The binder covers a surface of a cupin type-2 domain-containing protein where helices meet several loops. The helices present methionine, leucine and phenylalanine side chains with charged residues nearby, while the loops offer prolines, a tyrosine, an aspartate and exposed backbone.

Target sequence: MNDNNAPFAPLLTRAADAETTADPSSVMTLLADSGTTGGQLTSYRSTFAEGAVGAPAHFHTKASEMFYVIDGSLQVLVGEELSVLEKGDFLLVPPHTAHAFAAAPGAEADVLFVFTPGMARFDYLRLLGRVMRGEASFEEIKASSEQYDNHYVDSPAWQKALAERG

Starting minibinder, 63 residues: NPPGFSPDPANWIISQLYERLVALGKFDLKDKKSRELAEKVDRLTKEGKYEEAIEALQERILQ

The binder's first helix lays Trp12, Ile13, Gln16, Leu17 and Arg20 around target Met132, and the loop leading into it meets target Val153 and Asp154. Its third helix runs along the target from Val131 to Lys142. Each step tests a binder substitution against the baseline, the best design so far. All structures and effects on binding are computed, not measured.

The first step, Ile61→Asp in the third helix, is predicted to be strongly deleterious. Isoleucine rests against target Arg133, whereas aspartate only grazes it and Met132, and binder Leu62 and Glu51 lose packing on target Gly134 and Phe138, respectively. A negative charge near arginine apparently cannot replace the nonpolar contact.

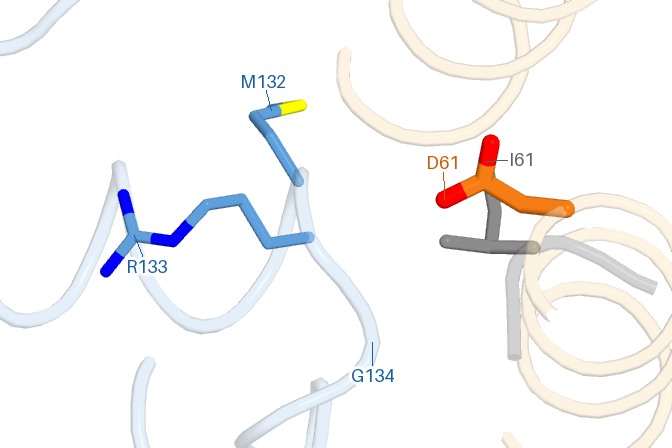
Ile61→Asp beside target Met132, Arg133 and Gly134, with the old side chain gray, the new one orange and target residues blue. Each close-up shows one of several predicted models, with close polar atoms joined by dashes; the description keeps to bonds found in a majority of the models.

Arg20→Leu, in the first helix, is expected to reduce affinity sharply. Arginine touches target Pro24 and Met132 and hydrogen-bonds to the Met132 backbone. Leucine, whose side chain cannot form that bond, keeps only Pro24, and binder Ala23 loses its own contact with this proline.

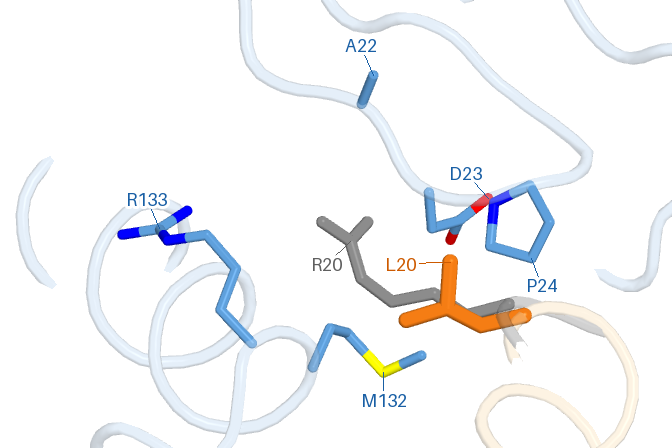
Arg20→Leu with target Pro24, Met132 and Arg133.

Pro7→Lys, at the start of the first helix, outperforms the baseline in silico. Proline has no lasting target contact, but the lysine backbone hydrogen-bonds to target Asp154, and binder Phe5 settles against target Phe138 and Lys142. The gain may come from the backbone NH that proline lacks. Lys7 joins the baseline.

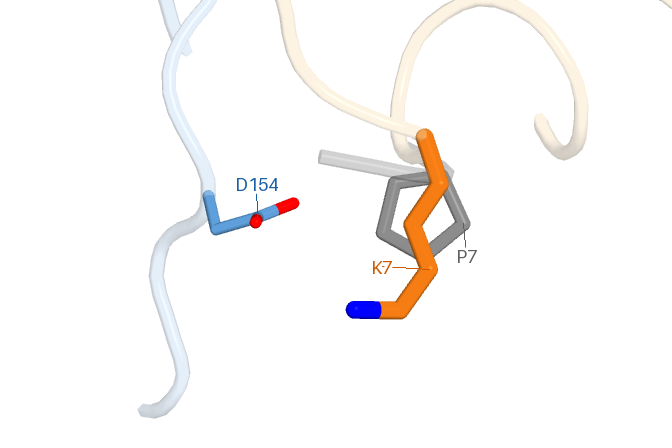
Pro7→Lys beside target Asp154.

In the third helix, Glu51→Asp is predicted to be neutral. The shorter acid keeps the salt bridge to target Lys142 and stays near the like-charged Glu139, but no longer packs against Phe138 or Glu139. That packing seems dispensable here, and the baseline retains glutamate.

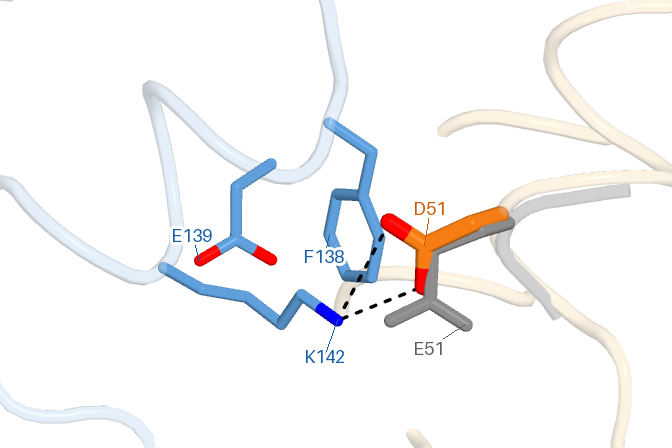
Glu51→Asp with target Phe138, Glu139 and Lys142.

Arg20→Val underperforms in silico. Like leucine, valine touches target Pro24 but gives up both the packing and the hydrogen bond with Met132. Binder Ser6 also loses contact with target Asp154, as does binder Ile61 with target Arg133.

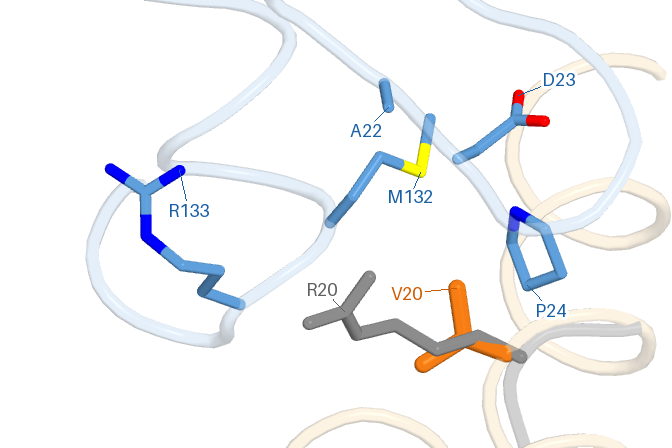
Arg20→Val with target Pro24, Met132 and Arg133.

At the same position, Arg20→Asn is expected to leave affinity about unchanged. Asparagine no longer packs against target Met132, yet preserves the bond to its backbone and the contact with Pro24. Set beside leucine and valine, this suggests that the hydrogen bond matters more than arginine's length or charge. Arg20 stays in the baseline.

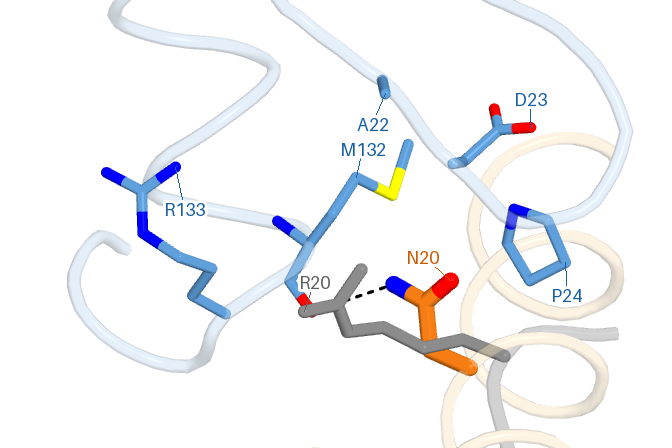
Arg20→Asn with target Pro24, Met132 and Arg133.

The charge reversal Glu51→Arg is predicted to be neutral and is not adopted. Arginine lies against target Glu139, losing Phe138 and the salt bridge to Lys142. Elsewhere, binder Asp8 gains contacts with target Asp154 and binder Trp12 with target Ala55, while binder Ser6 loses its bond to target Val153. The salt bridge thus appears replaceable, though these shifts may compensate for it.

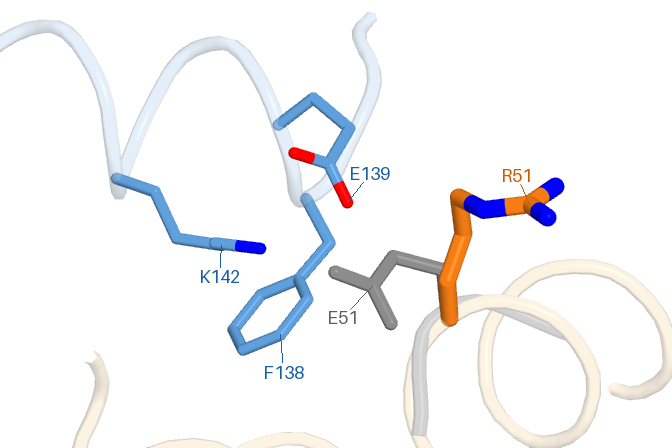
Glu51→Arg with target Phe138, Glu139 and Lys142.

Asp8→Thr, early in the first helix, is expected to reduce affinity. Aspartate hydrogen-bonds to target Gln159 while sitting near the negative Asp154. Threonine removes that repulsion, bonds to target Val153 and Asp154, and packs against Pro56 and Tyr152. However, Gln159 is released and binder Ser6 loses its hold on target Val153 and Asp154, losses that may outweigh the gains.

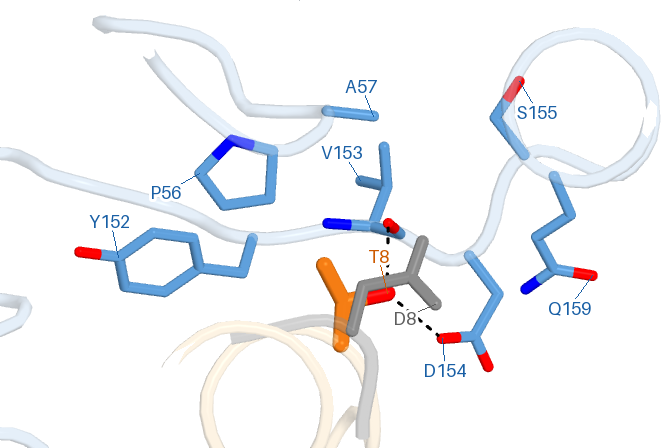
Asp8→Thr among target Pro56, Tyr152, Val153, Asp154 and Gln159.

Further along that helix, Glu19→Leu matches the baseline in silico and is not kept. A hydrogen bond to target Ser25 gives way to packing against Pro24, and binder Arg20 picks up target Arg133. The exchange of polar for nonpolar contact looks roughly even.

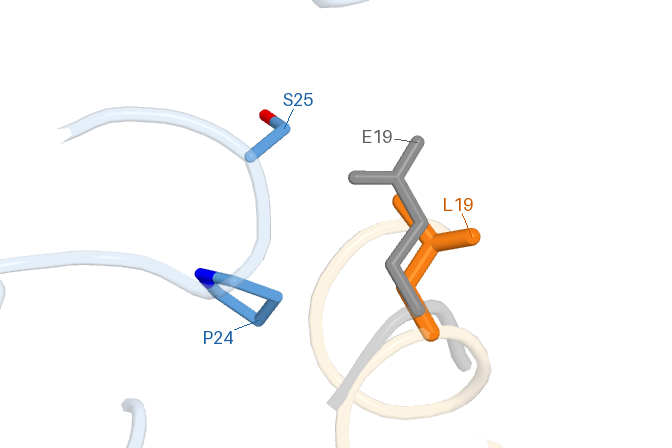
Glu19→Leu beside target Pro24 and Ser25.

Gly4→Ser, in the N-terminal loop, is predicted to be neutral. Neither residue engages the target steadily, and the loss of packing between binder Ser6 and target Asp154 has no evident cost. Glycine remains.

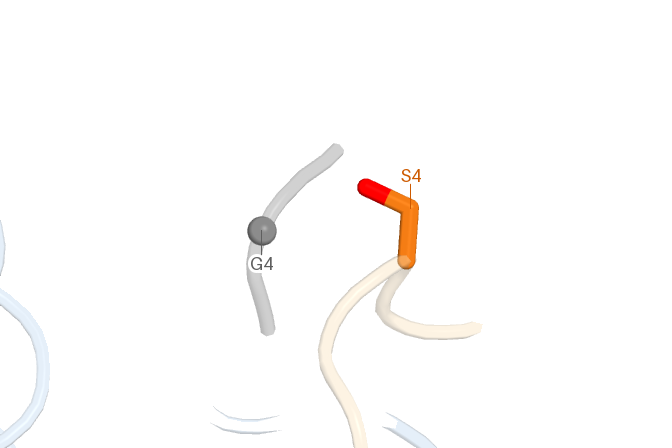
Gly4→Ser, with the old binder laid onto the new pose and no target residue close enough to draw.

The next step, Pro9→Ser in the first helix, is expected to enhance affinity. Both residues lie against target Tyr152, so the direct contact does not explain the result. Binder Asn1 and the backbone of binder Asp8 gain hydrogen bonds to target Asp154, while binder Ser6 loses its bond to target Val153. Removing the rigid ring may let this segment fit more closely around the target aspartate. Ser9 is carried forward with Lys7.

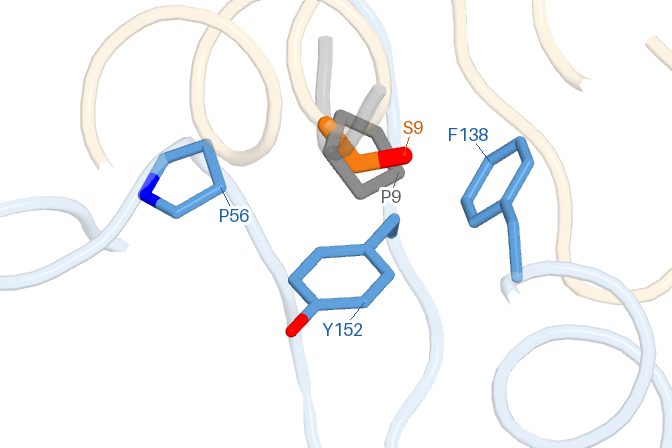
Pro9→Ser with target Pro56, Phe138 and Tyr152.

Ser6→Asn, in the loop, underperforms this new baseline in silico. Asparagine keeps serine's packing against target Tyr152 and Val153 and adds hydrogen bonds to Val153 and Asp154, while binder Glu51 loses packing on target Lys142. These contacts do not readily account for the decline.

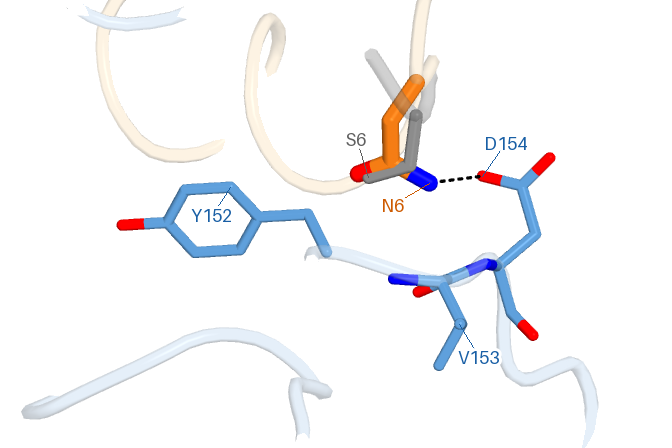
Ser6→Asn beside target Tyr152, Val153 and Asp154.

For Ala23→Arg, in the first helix, the predicted effect is neutral. Arginine touches target Pro24 just as alanine does and finds no further partner, and the baseline keeps alanine.

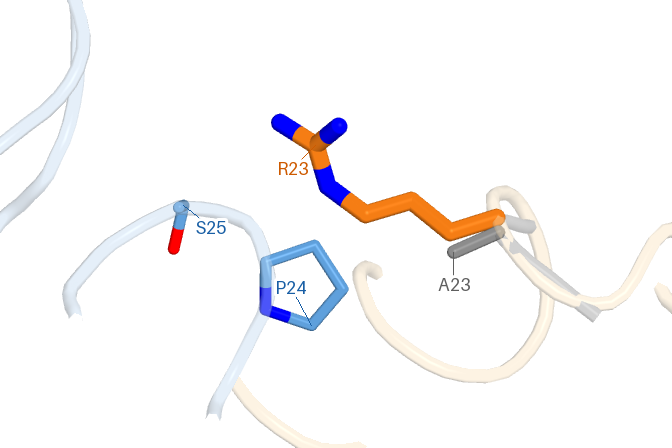
Ala23→Arg beside target Pro24 and Ser25.

Asp8→Arg is predicted to be strongly deleterious. In the baseline, aspartate hydrogen-bonds to target Ser155 and Gln159 and, through its backbone, to Asp154. A positive charge might seem suited to that acidic neighbor, but the variant cannot be placed reliably on the target, so its contacts are unknown. Arginine may simply be too bulky here.

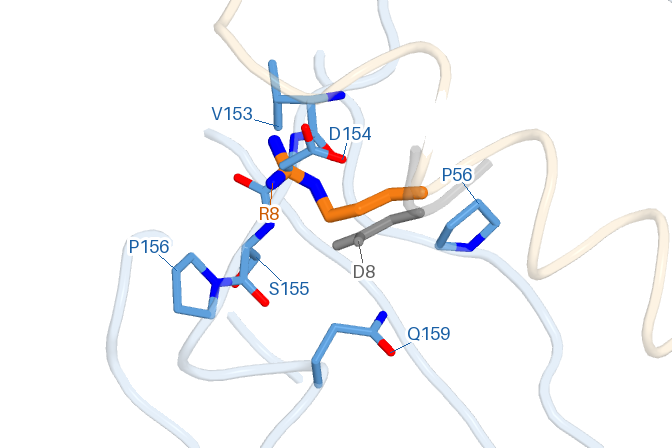
Asp8→Arg, with the variant laid onto the earlier design's pose, near target Asp154, Ser155 and Gln159.

Lys7→Leu is expected to have little effect on affinity, and lysine stays. The backbone bond to target Asp154 survives the loss of charge, supporting the inference that the earlier gain at this position comes from removing proline.

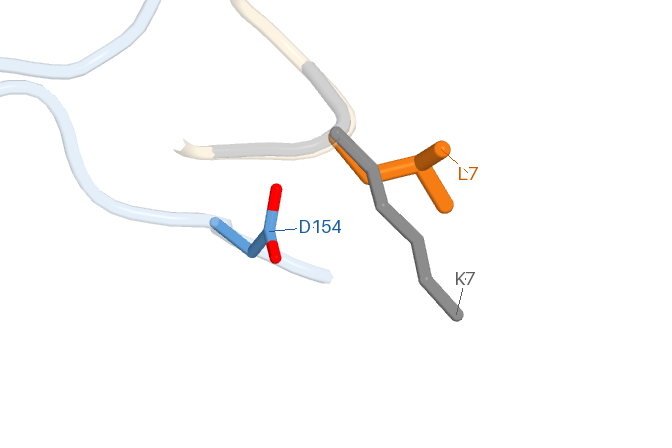
Lys7→Leu beside target Asp154.

Asp8→Thr, now tested alongside Ser9, is predicted to be neutral and is not adopted. Threonine exchanges contacts with target Asp154, Ser155 and Gln159 for packing against Pro56, Tyr152 and Val153 and a bond to the Val153 backbone. Binder Phe5 moves from target Phe138 to Ser145, His151 and Tyr152, and binder Asn1 releases target Asp154. The substitution may cost less than before because binder Ser6 no longer has a bond to target Val153 to lose.

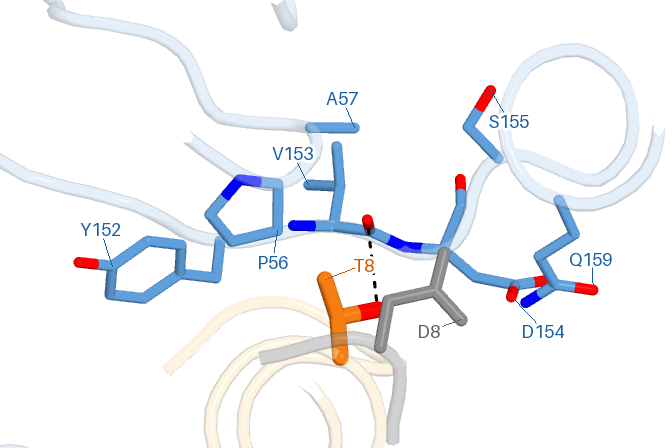
Asp8→Thr among target Pro56, Tyr152, Val153, Asp154 and Gln159.

Glu51→Leu is expected to reduce affinity. Glutamate packs against target Phe138, Glu139 and Lys142 and pairs with the lysine, whereas leucine only brushes Ser137, Phe138 and Glu139. Binder Asn1 also loses its bond to target Asp154. Since aspartate and arginine are both tolerated, this charged patch seems to prefer a charged partner of either sign.

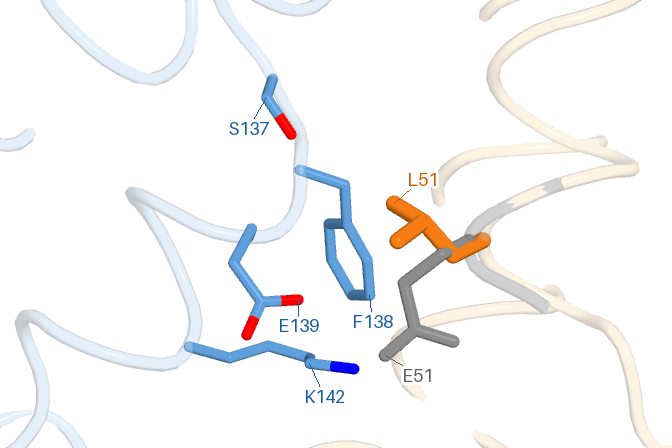
Glu51→Leu with target Ser137, Phe138, Glu139 and Lys142.

Gln16→Val, in the middle of the first helix, performs on a par with the baseline in silico. Valine keeps the contact with target Met132 and adds target Asp23, while binder Arg20 gains a bond to the backbone of target Ala22. The additions bring no clear advantage, and glutamine remains.

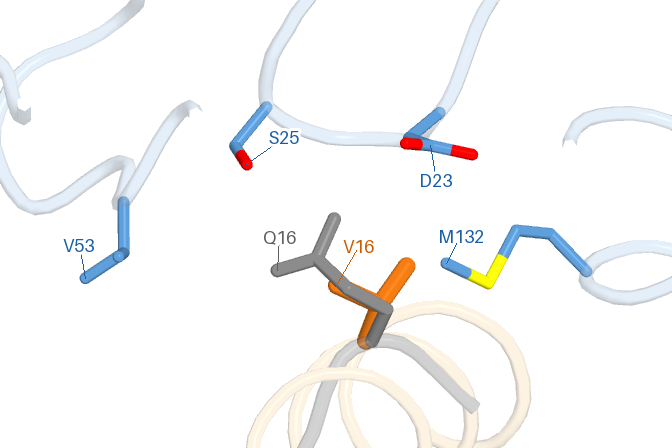
Gln16→Val with target Asp23, Ser25, Val53 and Met132.

In the N-terminal loop, Phe5→Met is predicted to be deleterious. Methionine retains contact with target Phe138 and Lys142 and also reaches Ile141 and Tyr152, so lost partners are not the explanation. A rigid aromatic ring may suit this surface better than a flexible chain.

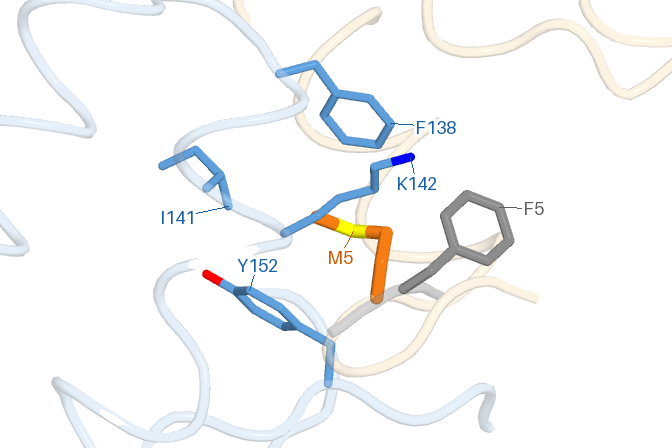
Phe5→Met with target Phe138, Ile141, Lys142 and Tyr152.

The best design overall carries Pro7→Lys and Pro9→Ser. It outperforms the starting design in silico, and its interface is predicted with confidence.

Final sequence: NPPGFSKDSANWIISQLYERLVALGKFDLKDKKSRELAEKVDRLTKEGKYEEAIEALQERILQ

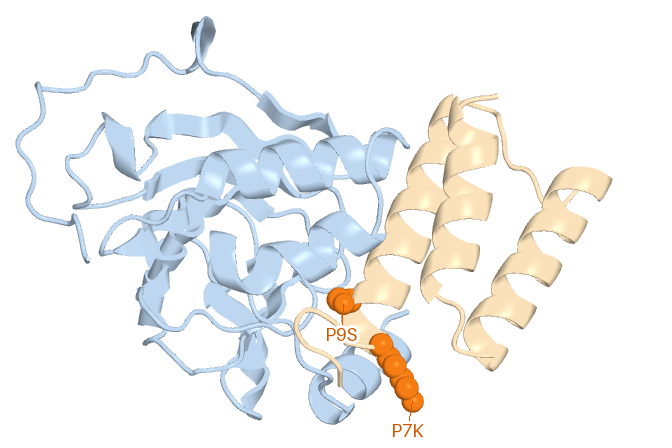
The whole final complex, with the target pale blue, the binder pale orange and the side chains from Pro7→Lys and Pro9→Ser as orange spheres.

The modelled interface rests on a nonpolar core, with binder Trp12, Ile13 and Leu17 around target Met132 and binder Ala10, Ile13 and Ile54 against target Phe138, while binder Gln58 bonds to the target backbone. None of these binder positions is tested by substitution. Around them, the predictions favor an aromatic ring at binder position 5, a side chain at 20 that can hydrogen-bond to the backbone of target Met132, a charged residue at 51, and isoleucine over aspartate at 61. Near target Asp154, they favor serine at binder positions 6 and 9, a free backbone NH at 7, and a small polar residue at 8, where aspartate is more dependable than threonine. Binder positions 4, 16, 19 and 23 each tolerate the one alternative tried. The predictions argue against proline at 7 or 9, arginine at 8, aliphatic side chains at 20 or 51, and methionine at 5 or asparagine at 6, despite the extra contacts these last two make.